How can a small protein cover a hydrophobic patch and also accommodate the positive charges around it? That is the problem posed by this site on a four helix bundle protein from a Candidatus Saccharibacteria bacterium, where nonpolar side chains lie among arginines and lysines.

Target: MEGNSNDKPARSFKDLRVWQESYKLSIGIYKLCDSFPAHERYGLSSQMCRAAVSVSSNIAEGFGRRSAKEKDQFYSMANGSLTELENQILIARGINYATDKVAEKYLEQCATVHKMLITLQKVNKNRS

Starting minibinder, 63 residues: SLRENYGYDPNMSDEDKLDIAEYVIAMLLQGDGDPDDLSPEERADYDEAVRLKEEMLRKLAAR

Backbone model:
Amino acid sequence: MEGNSNDKPARSFKDLRVWQESYKLSIGIYKLCDSFPAHERYGLSSQMCRAAVSVSSNIAEGFGRRSAKEKDQFYSMANGSLTELENQILIARGINYATDKVAEKYLEQCATVHKMLITLQKVNKNRS
Amino acid sequence: SLRENYGYDPNMSDEDKLDIAEYVIAMLLQGDGDPDDLSPEERADYDEAVRLKEEMLRKLAAR
Repeated sequence: MEGNSNDKPARSFKDLRVWQESYKLSIGIYKLCDSFPAHERYGLSSQMCRAAVSVSSNIAEGFGRRSAKEKDQFYSMANGSLTELENQILIARGINYATDKVAEKYLEQCATVHKMLITLQKVNKNRS
Repeated sequence: SLRENYGYDPNMSDEDKLDIAEYVIAMLLQGDGDPDDLSPEERADYDEAVRLKEEMLRKLAAR
């Protein structure tokens, strides 16, 4: 009778809300980039998808590191990639590859992940 | 305490409190960790984080 695995503590980056939100963001950005003109395949589309994947990748890597210093370095890199993605979303809106509504949705997701990263970095730096 | 060891602030939003609680649990039991193997201070923090998580889940569900 193994039906209540939800009682288990979190054991993986996949259990962190910050990772889950960054993953959803990455999936959304891939879908958004599919709508861009074909000539952007190796331009803006590629750059945005790479930045989005880097956010969740650095969160996962940071969680997997043992030292607080290494964790902080990876979470800082995740935040840097998030800022790059925010800039690219603004560009996509400015050149009408994304509507204002779609861009605002993804910018709000970026802000959510950013706030969570700051909270994790604060907790991580106060670890004793 | 979560305040002393993890920078918990009782004036944080409920969502932030939940995120901290989940993160502390995950760090203390990273991998196949067992709460019973934690030091007394770590166990106290773990128990506090579990209580906080449960409280925040109930509070957020009621909104």

All structures here come from modelling, and every effect on binding is a prediction drawn from them, not a measurement. Each variant mutates the baseline, the best binder so far, and is compared with it.

## Variant 1

What does Met12Ala do in the loop after the binder's first helix?

Prediction: No appreciable change, so the baseline stays. Methionine only grazes target Lys122, and alanine has no steady partner. New contacts from binder Lys53 and Leu57 bring no evident benefit.

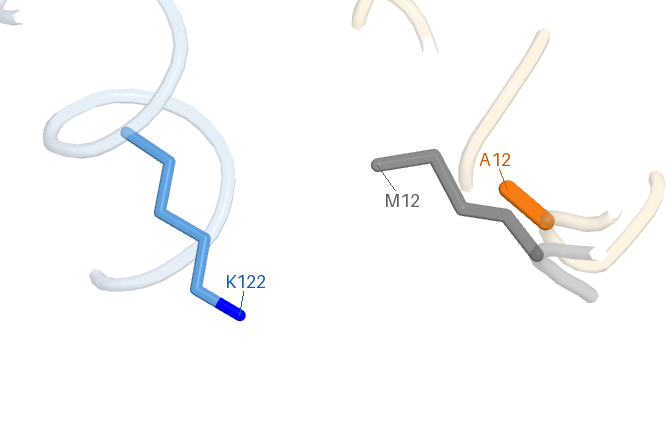
Met12Ala near target Lys122, with the old side chain gray, the new one orange and target residues blue. Throughout, dashed lines are the polar contacts of just the one model drawn; a bond that most other predictions lack is treated as absent in the text.

## Variant 2

How does Glu22Arg + Ala26Ile fare in helix 2?

Prediction: A loss. Glu22 lies near target Arg17, while Ala26 fits against target Ala10 and Phe63. The variant cannot be placed reliably, leaving charge repulsion and crowding as possible causes.

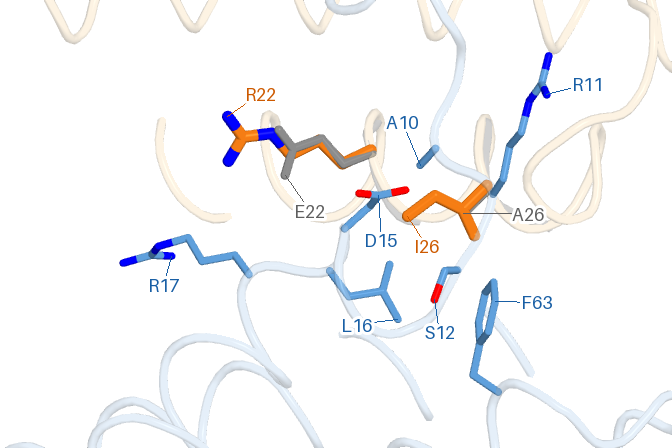
Glu22Arg + Ala26Ile laid onto the baseline pose, near target Ala10, Arg17 and Phe63.

## Variant 3

What about Ala26Thr alone?

Prediction: This is also a loss, with an uncertain pose. Threonine and isoleucine both branch near the backbone, so the space by target Ala10 and Phe63 may be too tight for either.

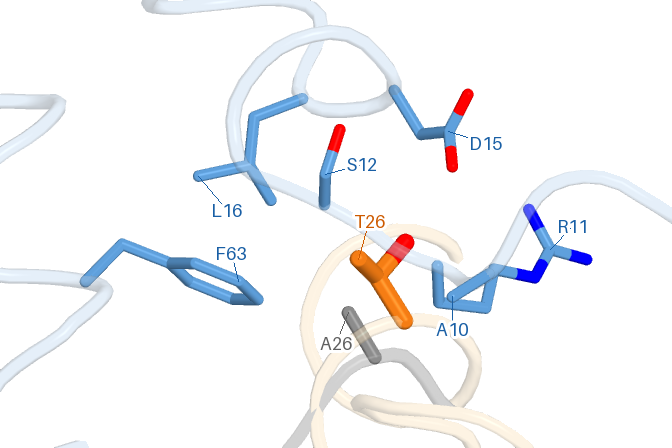
Ala26Thr beside target Ala10, Leu16 and Phe63.

## Variant 4

What follows when Glu22Gln removes a charge?

Prediction: Little changes, although the pose is doubtful. Glu22 only brushes the target around Asp15 and Arg17, so its charge seems to matter little in this baseline.

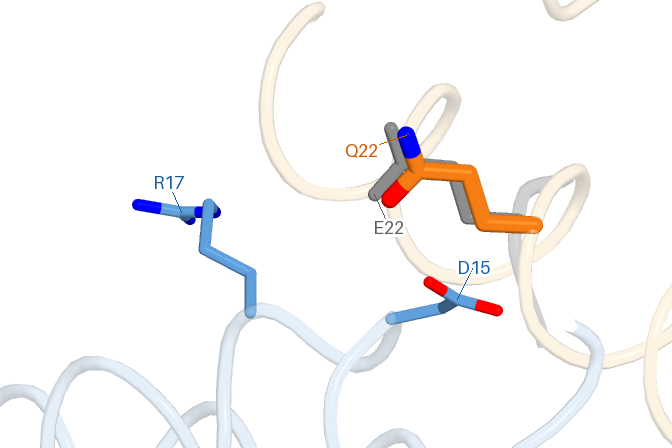
Glu22Gln near target Asp15 and Arg17.

## Variant 5

Does Tyr6Phe make a difference in helix 1?

Prediction: Essentially none. Both rings rest against target Val123 and Arg127, suggesting that the hydroxyl is dispensable.

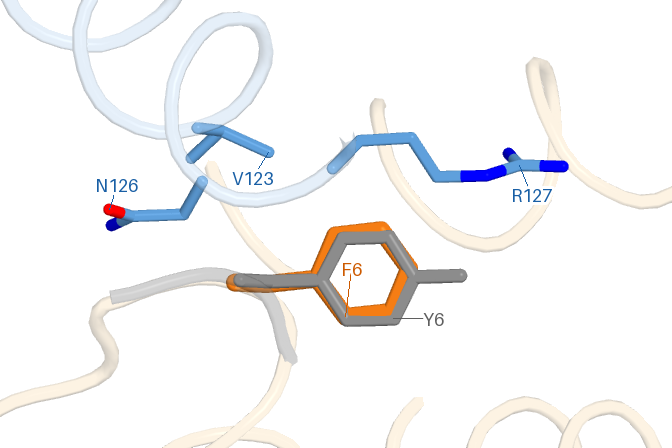
Tyr6Phe with target Val123, Asn126 and Arg127.

## Variant 6

What does Gln30Gly do just beyond helix 2?

Prediction: It brings a loss. Gln30 lies against target Phe63 and hydrogen-bonds to its backbone. No dependable pose emerges, but glycine lacks the side chain for that role and may loosen the loop.

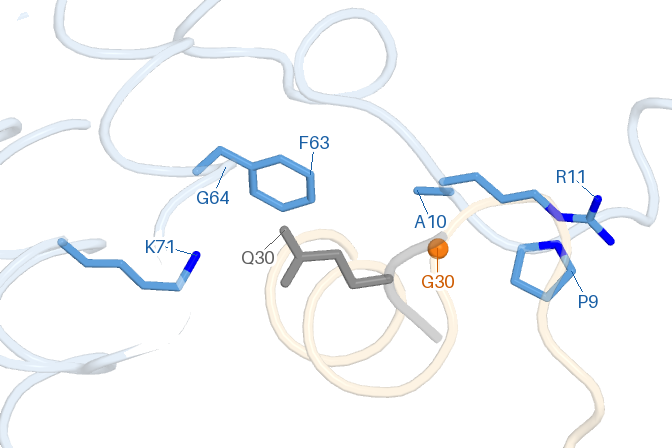
Gln30Gly laid onto the baseline pose, near target Arg11, Phe63 and Gly64.

## Variant 7

How does the binder respond to Asn5Ala in helix 1?

Prediction: It holds level. A hydrogen bond to target Ser128 gives way to glancing contacts with target Asn126 and Arg127. A bond at the chain's end may be worth little where water competes.

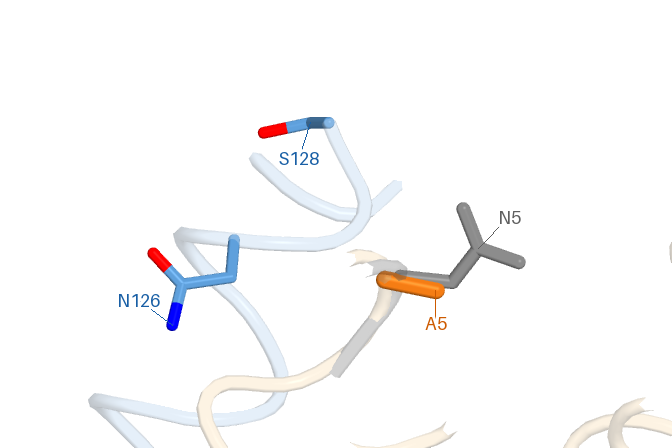
Asn5Ala near target Asn126 and Ser128.

## Variant 8

What happens with Asp19Thr in helix 2?

Prediction: A large gain, making this the baseline. Aspartate forms a salt bridge with target Arg17, whereas threonine hydrogen-bonds to it and also contacts target Met116 and Thr119. Its hydroxyl and methyl groups plausibly suit this boundary between polar and nonpolar surface. Binder Glu15 and Leu18 now engage target Arg17 too, and binder Glu22 meets target Leu16.

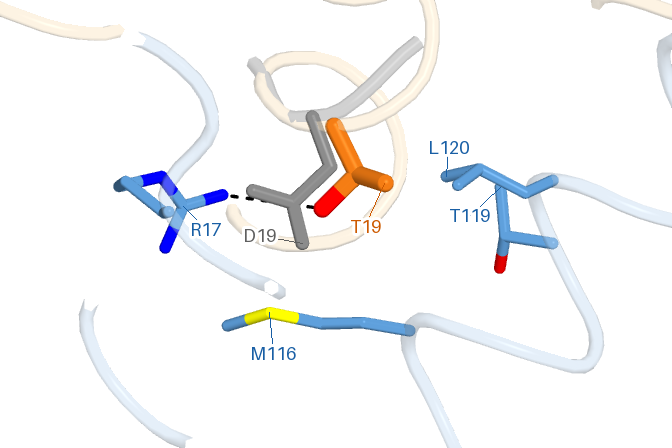
Asp19Thr among target Arg17, Met116, Thr119 and Leu120.

## Variant 9

What is the effect of Tyr23Glu, one turn along?

Prediction: The loss is large. Tyr23 nestles among target Leu16, Phe63, Leu120 and Val123 and hydrogen-bonds to target Tyr75 and Asn124. Glutamate, for which no pose is trustworthy, probably underfills this largely hydrophobic pocket and is costly to strip of water.

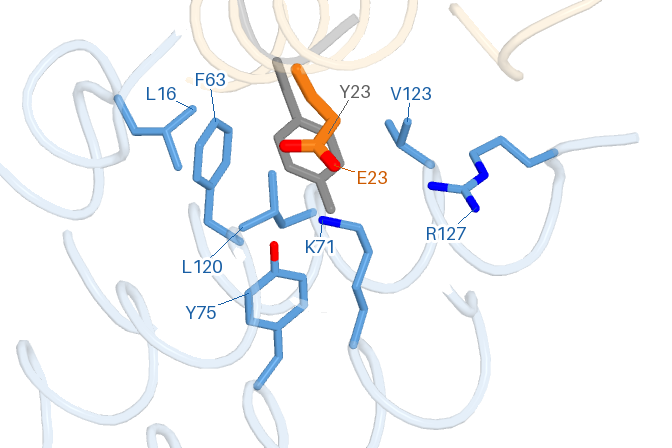
Tyr23Glu among target Leu16, Phe63, Tyr75, Leu120 and Val123.

## Variant 10

How does Thr19Asn + Gln30Pro compare?

Prediction: A large loss, with the pose unresolved. Asparagine lacks the methyl group that Thr19 can offer target Met116 and Thr119. Gln30 only skims target Arg11 in this baseline, but proline could distort the loop. The two effects cannot be separated.

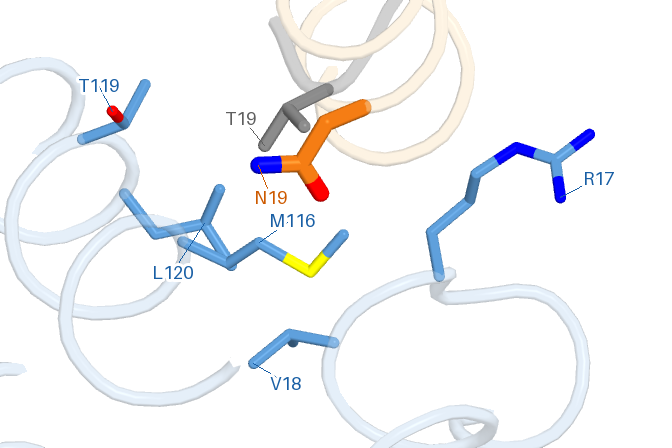
Thr19Asn near target Arg17, Met116 and Thr119.

## Variant 11

Does Glu41Ala in helix 3 shift anything?

Prediction: The result is neutral, consistent with neither side chain making lasting contact with the target.

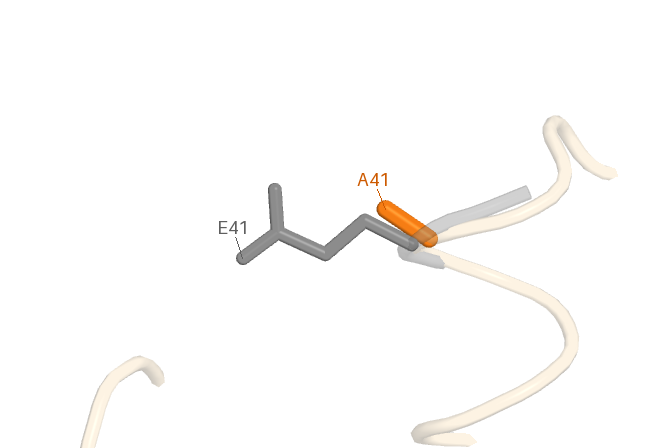
Glu41Ala, with no target residue close enough to draw.

## Variant 12

What comes of Met27Leu in helix 2?

Prediction: A gain, which is carried forward. Methionine leans on target Arg127, and leucine reaches target Lys71 as well. Both partners have hydrocarbon stems beneath their charges, which the less flexible leucine may fit better.

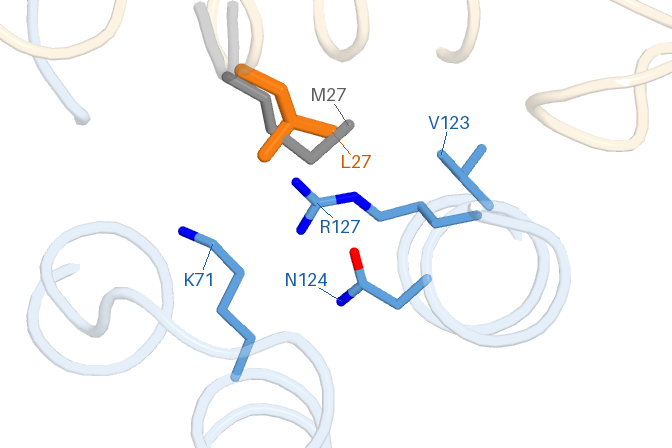
Met27Leu with target Lys71, Val123 and Arg127.

## Variant 13

What does shortening an acid through Glu22Asp do?

Prediction: It yields a gain and joins the baseline. Aspartate keeps the packing and backbone hydrogen bond with target Arg17, but gives up the salt bridge and the contact with target Leu16. Binder Glu15 and Thr19 also lose their hydrogen bonds to that arginine. These contacts do not explain the gain, though a shorter side chain may cost less to immobilize.

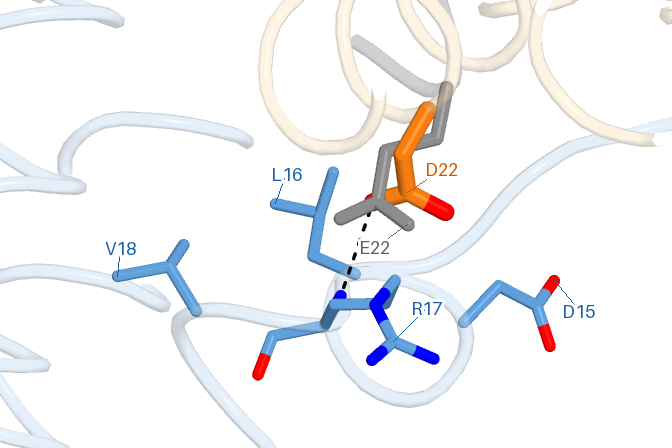
Glu22Asp beside target Asp15, Leu16 and Arg17.

## Variant 14

Where does Thr19Asn + Gln30Ala lead?

Prediction: To a large loss. Asn19 contacts target Met116 and bonds to its backbone, but loses threonine's contact with target Thr119. Ala30 still touches target Phe63 without glutamine's hydrogen bond, and binder Asn5 releases target Ser128. Either mutation, or both, could be responsible.

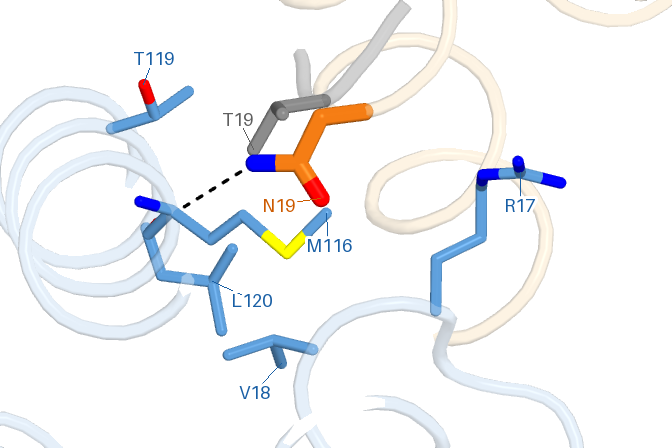
Thr19Asn with target Met116, Thr119 and Leu120.

## Variant 15

How does Gly33Pro fare in the loop before helix 3?

Prediction: Neither gain nor loss. Glycine's faint contact with target Pro9 is replaced by packing against target Lys8, while binder Asn5 loses its bond to target Ser128.

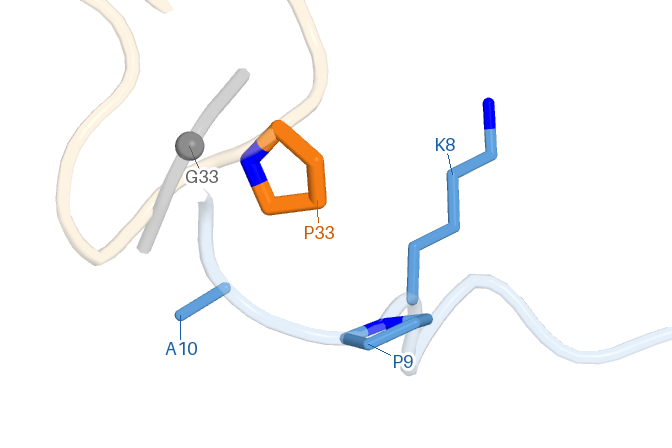
Gly33Pro near target Lys8, Pro9 and Ala10.

## Variant 16

What results from Met12Glu + Ile20Met?

Prediction: A gain, and both mutations enter the baseline. In the loop, Glu12 forms a salt bridge with target Lys122, where methionine has no steady contact. In helix 2, Met20 keeps isoleucine's contact with target Val123 but not with target Thr119. This variant alone cannot apportion the credit.

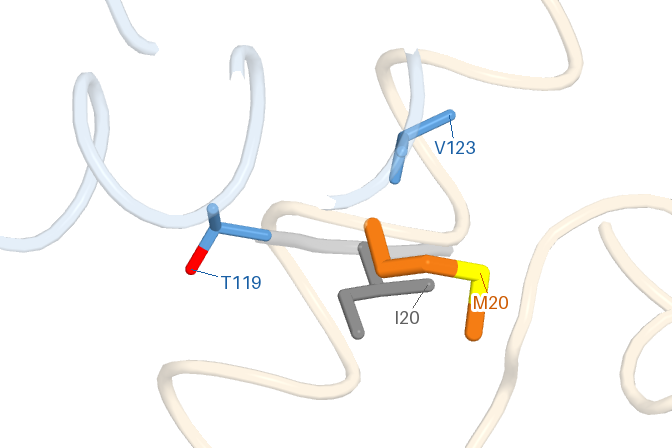
Ile20Met beside target Thr119 and Val123.

## Variant 17

What happens when Glu12Asn removes that loop charge?

Prediction: No real change, so Glu12 stays. The salt bridge to target Lys122 disappears, and binder Leu29 shifts from target Pro9 to Arg11. The bridge therefore seems dispensable, pointing to Met20 as the likelier source of the preceding gain, although its contacts do not show why.

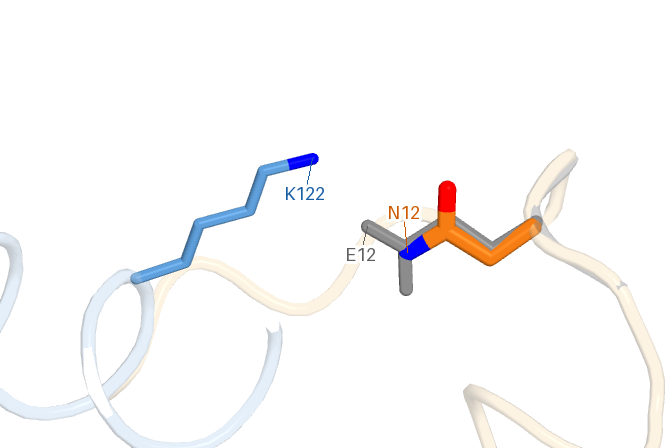
Glu12Asn near target Lys122.

## Variant 18

What does Leu29Arg do at the end of helix 2?

Prediction: It comes out about even. Leucine rests on target Pro9, whereas arginine lies against target Arg11. The new packing may offset repulsion between the like charges.

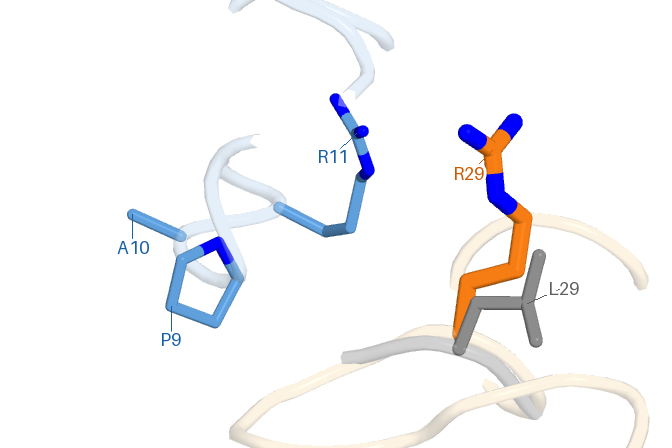
Leu29Arg with target Pro9, Ala10 and Arg11.

## Variant 19

How does Ile25Phe in helix 2 compare?

Prediction: It gives a loss. Isoleucine lightly touches target Ala10, phenylalanine finds no stable partner, and binder Ala26 loses contact with target Leu16. The bulkier ring may disturb how the helix sits.

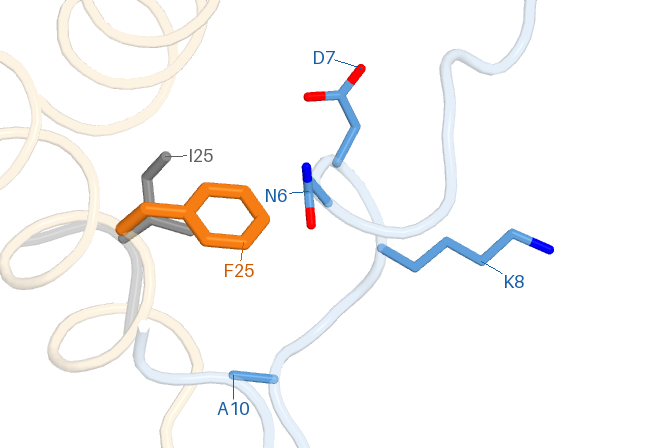
Ile25Phe near target Asn6, Asp7, Lys8 and Ala10.

## What the target asks of a binder

The best design is variant 16, which carries Met12Glu + Asp19Thr + Ile20Met + Glu22Asp + Met27Leu. It shows a large predicted gain over the start, with a confidently modelled interface.

Final sequence: SLRENYGYDPNESDEDKLTMADYVIALLLQGDGDPDDLSPEERADYDEAVRLKEEMLRKLAAR

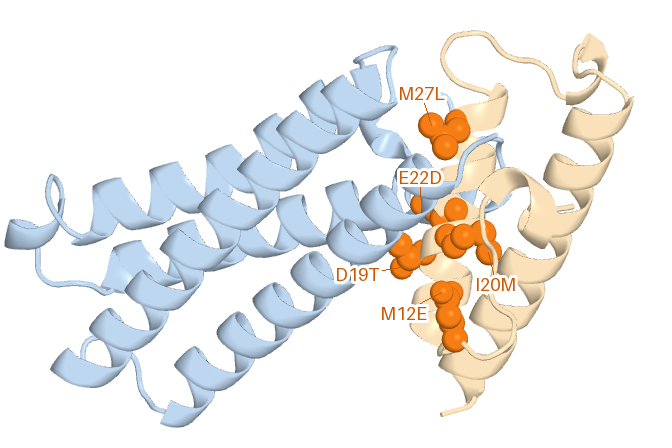
The final complex, with the target pale blue, the binder pale orange and side chains that differ from the start as orange spheres.

The predictions favor an interface carried by binder helix 2, with Tyr23 filling the hydrophobic pocket and hydrogen-bonding to target Tyr75 and Asn124. Around it, they favor a small, partly nonpolar threonine at 19, a short acid at 22 for the backbone of target Arg17, alanine at 26, and leucine at 27 against target Lys71 and Arg127. Glutamine at 30 suits the backbone of target Phe63, and methionine at 20 probably helps.

Binder positions 5, 6, 12, 29, 33 and 41 tolerate the substitutions tried. The predictions discourage an acid at 23, branched side chains at 26, phenylalanine at 25, glycine at 30, and asparagine at 19 paired with proline or alanine at 30. Despite the site's positive charges, close fit appears to count for more than salt bridges.